Engineer: How does a small helical protein grip a surface where exposed hydrophobic side chains sit among charged and polar ones? That is the problem at this site on ChiS, the chitin catabolic cascade sensor histidine kinase of Vibrionaceae, where a glutamate-rich helix adjoins a set of strands.

The target sequence is: MDTMKTTLKVWENSNHKSKFELAEESGLWRVYLDRSTLQTRTLDKYLHIETLPKTPRWRTVLSTIDFVLERSHSHPEGRRELAQMKEQLQQLIHQ

The starting minibinder, 74 residues long, is: SAEERRYERLLEEIKRNWEEFKRIIRERGRGNPRLQRLREEFMRLLYELQANGGDVEIAARILREIEEIMREAQ

Modelled complex:
């Protein structure tokens, strides 16, 4: 269940951008501005097993991985790790 | 206080502009490097707003810079 954490690590290392930029540039996760604070309420639920939704949006997770993979060529080791985790996730959600 | 009310108004205007900017990006941002650069500038200003929460004068400056971004995005 560390798939989204790894996705963020590869994104940040490859592009030097935060999870907020990942959310906005991919268009897959909403960024809220609550007073002066930026929040990614739904995306954050996928960063910890304790908060994972009961019916996770696995297609959105896979799309996020693909978005990052296409933008991670500068970090081939991380890209390979993320691709392996994508395959593992696909196997798990088909069970 | 009057200062707190001014700060709240600034935050509301910044949020309104952010929501409008997101609509602009959804409608015209694909394949538009100028709008992509403006988004990066907008995000930097939002990070600064967050880092300086409560500072009325910083929020006021940020809103002025956001208004320039919005004019360029039109």
């Amino acid at each position: 269940m560390d798939t989204m954490k790894t996705t963020l690590k590869v994104w940040e290392n490859s592009n030097h951008k935060s999870k907020f930029e990942l959310a906005e540039e991919s268009g897959l996760w909403r960024v809220y501005l609550d007073r002066s604070t930026l929040q990614t309420r739904t995306l954050d639920k996928y960063l910890h097993i304790e908060t994972l939704p009961k019916t996770p949006r696995w297609r959105t997770v896979l799309s996020t991985i693909d978005f990052v993979l296409e933008r991670s060529h500068s970090h081939p080791e991380g890209r390979r790790e993320l691709a392996q985790m994508k395959e593992q996730l696909q196997q798990l959600i088909h069970q | 206080s009057a200062e707190e009310r001014r700060y709240e108004r600034l935050l509301e205007e910044i949020k309104r502009n952010w929501e409008e900017f997101k609509r602009i990006i959804r409608e015209r941002g694909r394949g538009n490097p100028r709008l992509q650069r403006l988004r990066e500038e907008f995000m930097r200003l939002l990070y600064e707003l967050q880092a300086n929460g409560g500072d009325v004068e910083i929020a006021a400056r940020i809103l002025r810079e956001i208004e320039e971004i919005m004019r360029e995005a039109q």

Analyst: All structures and outcomes here are model predictions, not experimental results.

Engineer: The starting design is our first template. What does E19I+Y47Q+Q50F do to it?

Analyst: Binder E19 only grazes target R30. On the binder's second helix, Y47 hydrogen-bonds to target S18 and E21 and rests against L38, while Q50 meets target T37 and bonds to the L38 backbone. Predicted affinity falls sharply, and no reliable binding mode emerges. Disrupted hydrogen bonds are a plausible cause, though the mutations cannot be separated.

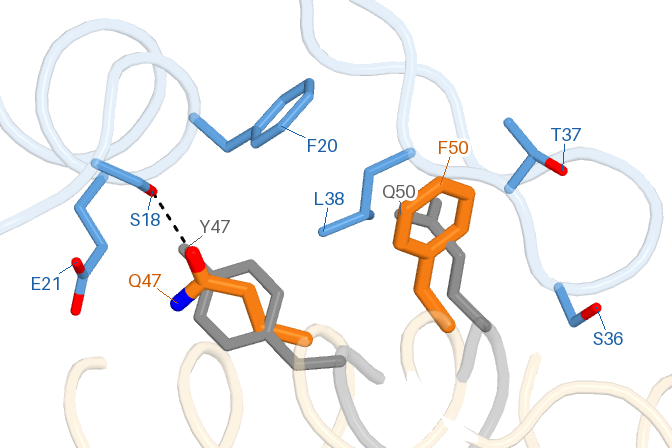
Y47Q+Q50F near target S18, E21, T37 and L38, with old side chains gray, new ones orange and target residues blue. Dashes in these pictures mark polar contacts in a single prediction; the description keeps to bonds found in a majority of the models.

Engineer: What about K15V+R39N+M43R?

Analyst: Binder K15 brushes target L33, R39 bonds to the backbone of target E24 and leans on E25, and M43 lies against target F20. This is expected to be a much weaker binder, with no dependable placement. Putting a charge against an exposed phenylalanine may be costly, as may shortening residue 39.

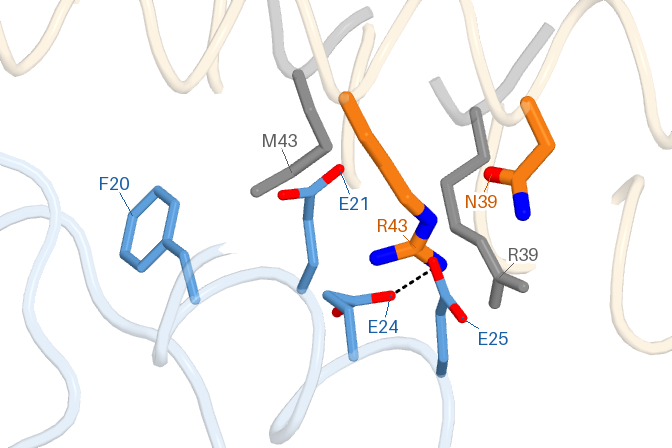
M43R+R39N beside target F20, E21, E24 and E25.

Engineer: And L11I+M43I+Y47R?

Analyst: L11, on the binder's first helix, touches target R35 and S36. Binder M43 covers target F20, and Y47 reaches target S18, E21 and L38. The combination is expected to hurt badly, and the docking becomes uncertain. Arginine might seem suited to a nearby glutamate, but it probably cannot reproduce tyrosine's ring packing and hydroxyl placement.

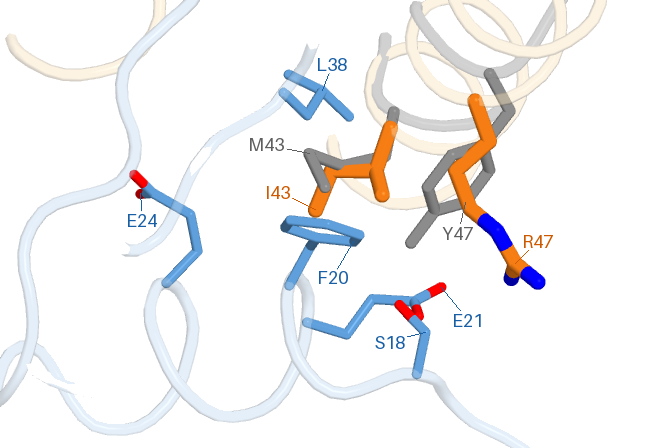
Y47R+M43I with target S18, F20, E21 and L38.

Engineer: How does K15R+W18F+I25M fare?

Analyst: All are on the first helix. K15 skims target L33, W18 sits against target E24 and V31, and I25 has no lasting contact. Predicted affinity rises, and this becomes the template. F18 now meets target V31 and L33, while R15 still only skims and M25 stays clear. Binder R39 loses its backbone hydrogen bond, and binder E40 is no longer near the like-charged target E25. The smaller ring may fit the hydrophobic strand better, but its effect is not isolated.

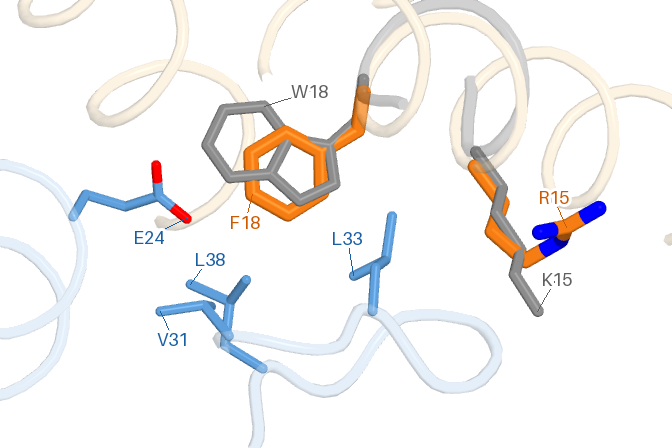
W18F+K15R with target E24, V31, L33 and L38.

Engineer: What comes of E8Q+L11Q+E40V?

Analyst: Binder E8 forms a salt bridge with target R35, L11 touches that arginine and S36, and E40 grazes target K17. The modelled interface deteriorates, so the template stays. Q11 keeps contact with R35 and hydrogen-bonds to S36, as binder Y7 now does, but Q8 and V40 hold no steady contact. The new bonds apparently do not repay the lost charge pair and hydrophobic packing.

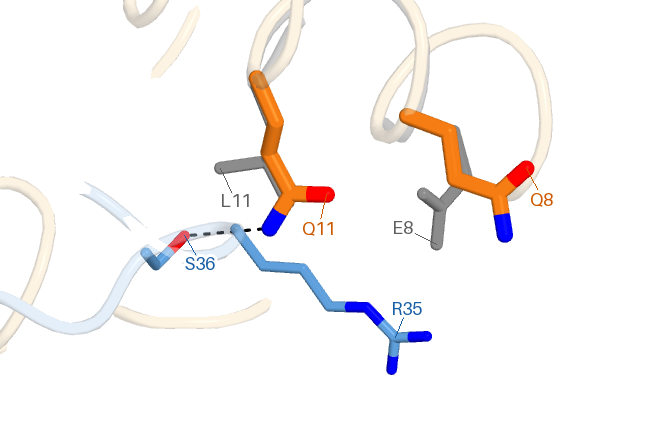
L11Q+E8Q beside target R35 and S36.

Engineer: This round brings L11V+K22L+M43F. What happens?

Analyst: Binder L11 touches target R35 and S36, and M43 touches target F20. Binder K22 lies against target E24 and bonds to the V31 backbone, but sits near the positive R30. The set is expected to help and is carried forward. F43 spans target F20, E21, E24 and L38, while V11 keeps R35 and L22 keeps E24. Binder R15, F18 and R39 gain packing against target L33, L38 and E24, respectively. The ring likely fills space between helix and strand, and removing the lysine may ease repulsion.

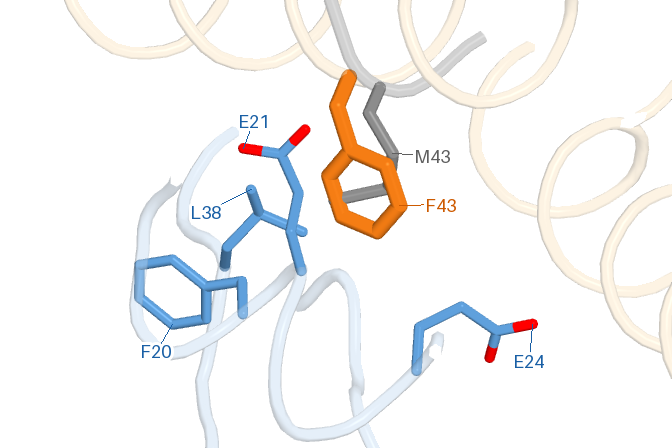
M43F among target F20, E21, E24 and L38.

Engineer: What does R39K+E40R+F43M do on that template?

Analyst: Binder R39 now forms a salt bridge with target E24, E40 forms one with target K17, and F43 has the broad contact just described. Predicted affinity drops steeply, leaving no trustworthy pose. Methionine gives up the ring, and arginine at 40 would face a positive lysine, so both could contribute.

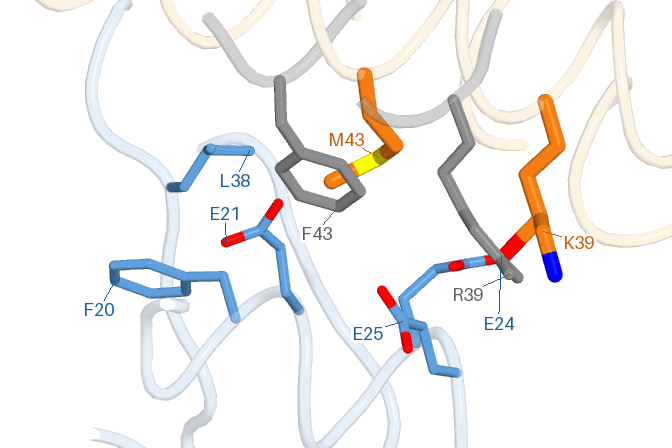
F43M+R39K with target F20, E21, E24, E25 and L38.

Engineer: And R15K+R39M+G53Q?

Analyst: Binder R15 rests on target L33, R39 pairs with target E24 and touches E25, and the loop residue G53 grazes target S36. A much weaker binder is expected. M39 still lies against both glutamates but cannot form the salt bridge. K15 only brushes L33, and Q53 only brushes S36 and T37. This suggests that packing alone is insufficient at 39, although the looser contact at 15 may matter too.

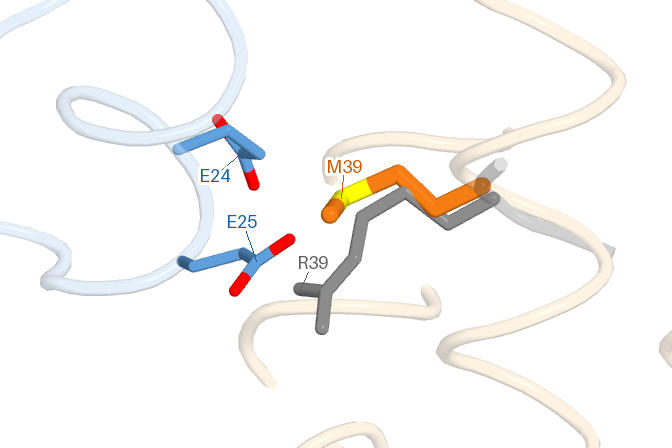
R39M beside target E24 and E25.

Engineer: What is predicted for V11E+R15P+L22P?

Analyst: These first-helix residues contact target R35, L33 and E24, respectively. The modelled interface deteriorates severely, and the binder has no clear placement. Proline lacks the backbone hydrogen that a helix needs, so the prolines probably distort this one, whatever glutamate might gain near R35.

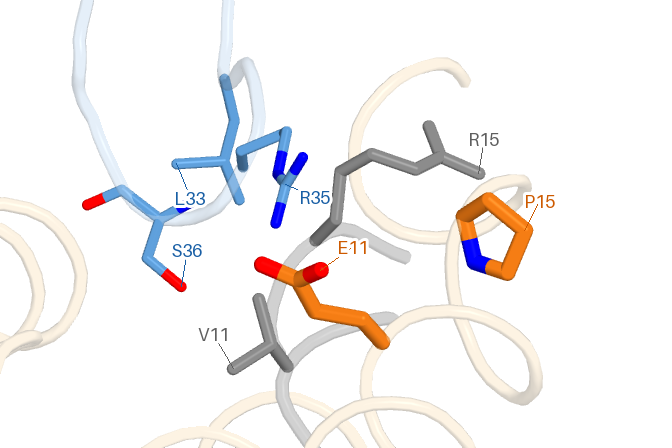
V11E+R15P near target L33, R35 and S36.

Engineer: How about I14M+L22R+Q50L?

Analyst: Binder I14 lightly touches target L33, and L22 meets target E24. Binder Q50 lies along target S36 and T37 and bonds to the L38 backbone. These mutations are expected to hurt greatly, with no convincing complex. Leucine's side chain cannot make that hydrogen bond, and arginine at 22 may restore repulsion with target R30.

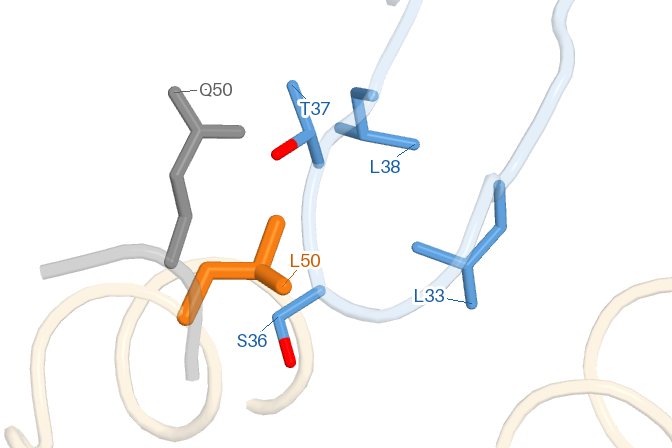
Q50L with target L33, S36, T37 and L38.

Engineer: What follows from R39Y+E40D+Y47R?

Analyst: Binder R39 and E40 pair with target E24 and K17, while Y47 bonds to target S18 and E21. Predicted affinity falls a long way, and the new contacts cannot be read reliably. Tyrosine removes the charge at 39, aspartate shortens the reach at 40, and 47 loses its ring, so several polar contacts may fail together.

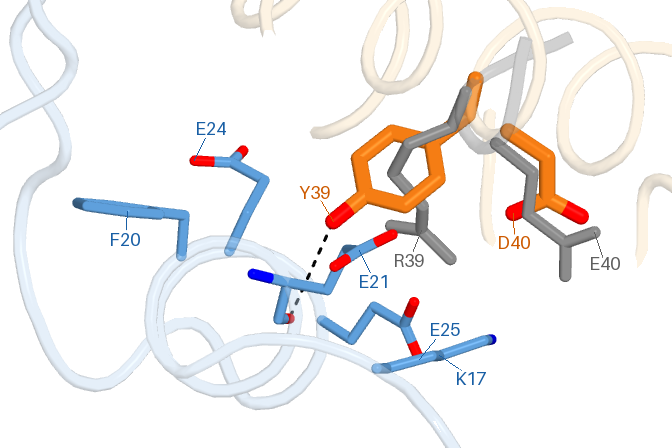
R39Y+E40D near target K17, E21, E24 and E25.

Engineer: And R15A+F43V+L46V?

Analyst: Binder R15 covers target L33, F43 spans the patch around target F20, and L46 joins it against target L38. This should be a far weaker binder by prediction, with no settled pose. Every replacement is smaller, which likely leaves gaps, and valine also suits helices poorly.

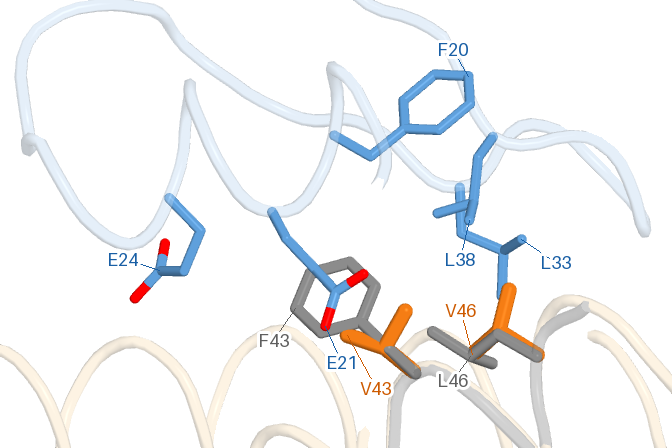
F43V+L46V laid onto the earlier design's pose, with target F20, E21, E24, L33 and L38.

Engineer: Where does V11E+R39Y+F43H lead?

Analyst: Binder V11 touches target R35, R39 pairs with target E24, and F43 sits between target F20 and L38. The set is expected to hurt substantially, and no credible arrangement appears. Histidine keeps a ring but is smaller and more polar, which may suit that patch poorly. The charge at 39 is also gone, so the blame cannot be assigned.

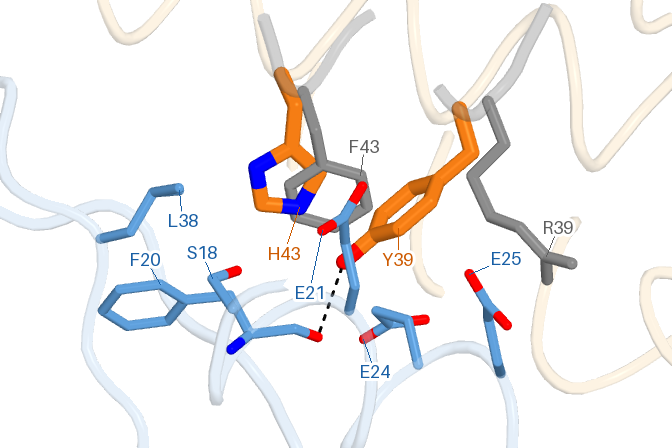
F43H+R39Y with target F20, E21, E24, E25 and L38.

Engineer: What about F18L+E19D+E40A?

Analyst: Binder F18 contacts target V31, L33 and L38, E19 grazes target V31, and E40 pairs with target K17. The modelled interface deteriorates markedly. L18 merely brushes L33, and D19 and A40 have no steady partners. Binder F43 gains target V31 but loses E21 and L38, and binder Y47 loses its bond to E21. The ring at 18, the salt bridge at 40, or both may help seat the second helix.

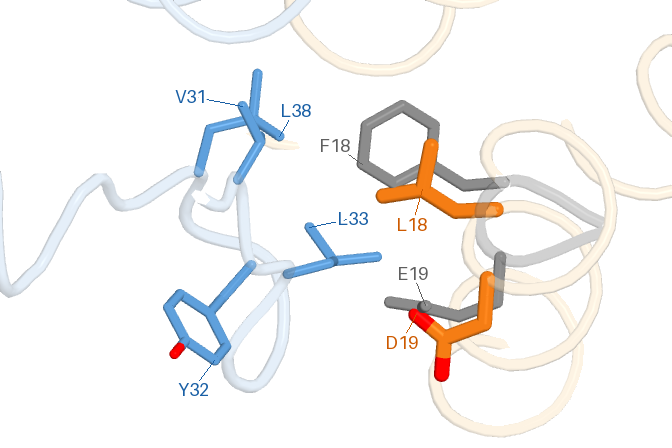
F18L+E19D near target V31, Y32, L33 and L38.

Engineer: How does E41R+F42M+G53P turn out?

Analyst: E41 and F42, on the second helix, make no lasting target contact, and G53 skims target S36. Predicted affinity rises, making this the template. R41 and M42 remain off the interface, P53 still skims S36, and binder F18 trades target L33 for Y32. The contacts do not explain the gain. A stiffer loop or altered packing within the binder is possible.

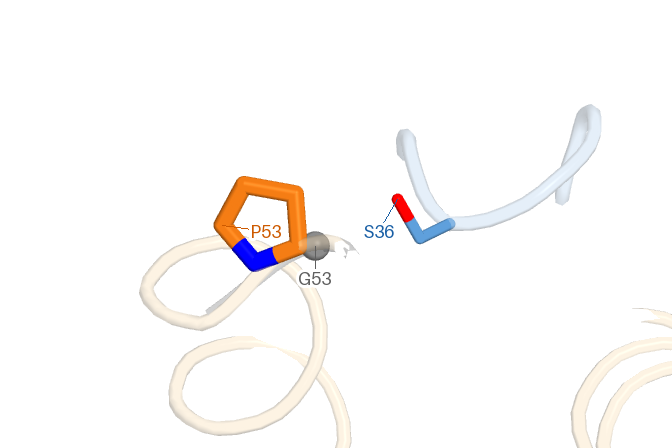
G53P beside target S36.

Engineer: And I14M+R39Q+R44M?

Analyst: Binder I14 grazes target L33, while R39 and R44 form salt bridges with target E24 and E21. This is expected to be a much weaker binder. M14 still only grazes L33, Q39 scarcely reaches E24 and E25, and M44 has no steady contact. Removing positive charges opposite the acidic helix is the likely cause.

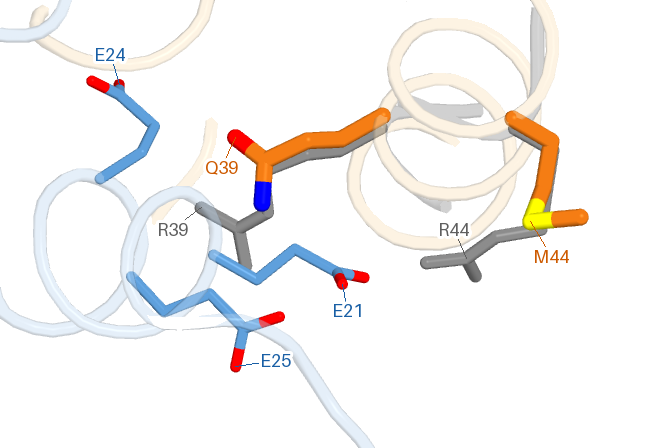
R39Q+R44M with target E21, E24 and E25.

Engineer: Which design comes out best overall?

Analyst: The template from round fifteen, which is expected to be a far stronger binder than the start. It carries K15R+W18F+I25M, L11V+K22L+M43F and E41R+F42M+G53P.

Its sequence is: SAEERRYERLVEEIRRNFEEFLRIMRERGRGNPRLQRLRERMFRLLYELQANPGDVEIAARILREIEEIMREAQ

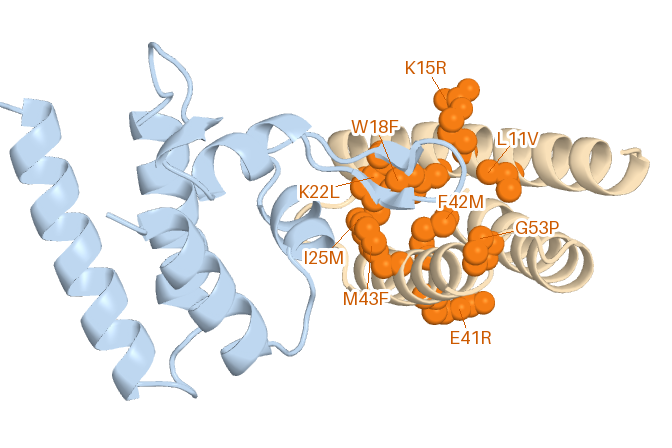
The final complex, with the target pale blue, the binder pale orange and side chains that differ from the start as orange spheres.

Engineer: So what does this target want from a binder?

Analyst: Mutations always came in groups, so preferences at single positions are inferences. The predictions favor an aromatic center, with binder F18 against target Y32 and L38, and binder F43 across target F20, E21, E24 and L38. Around it, binder V11, R15, L22, L46 and L49 supply packing against target R35, L33, E24, L38 and S36, respectively.

They also favor matched charges, with binder R39 and R44 facing target E24 and E21, and binder E40 facing target K17. Hydrogen bonds complete the interface, from binder Y47 to target S18 and E21, and from binder Q50 to the target's L38 backbone.

The predictions disfavor combinations that remove the rings at 18 or 47, put smaller or polar residues at 43, replace R39 or Q50, break the salt bridges, or place proline within the first helix, although the loop accepts it at 53.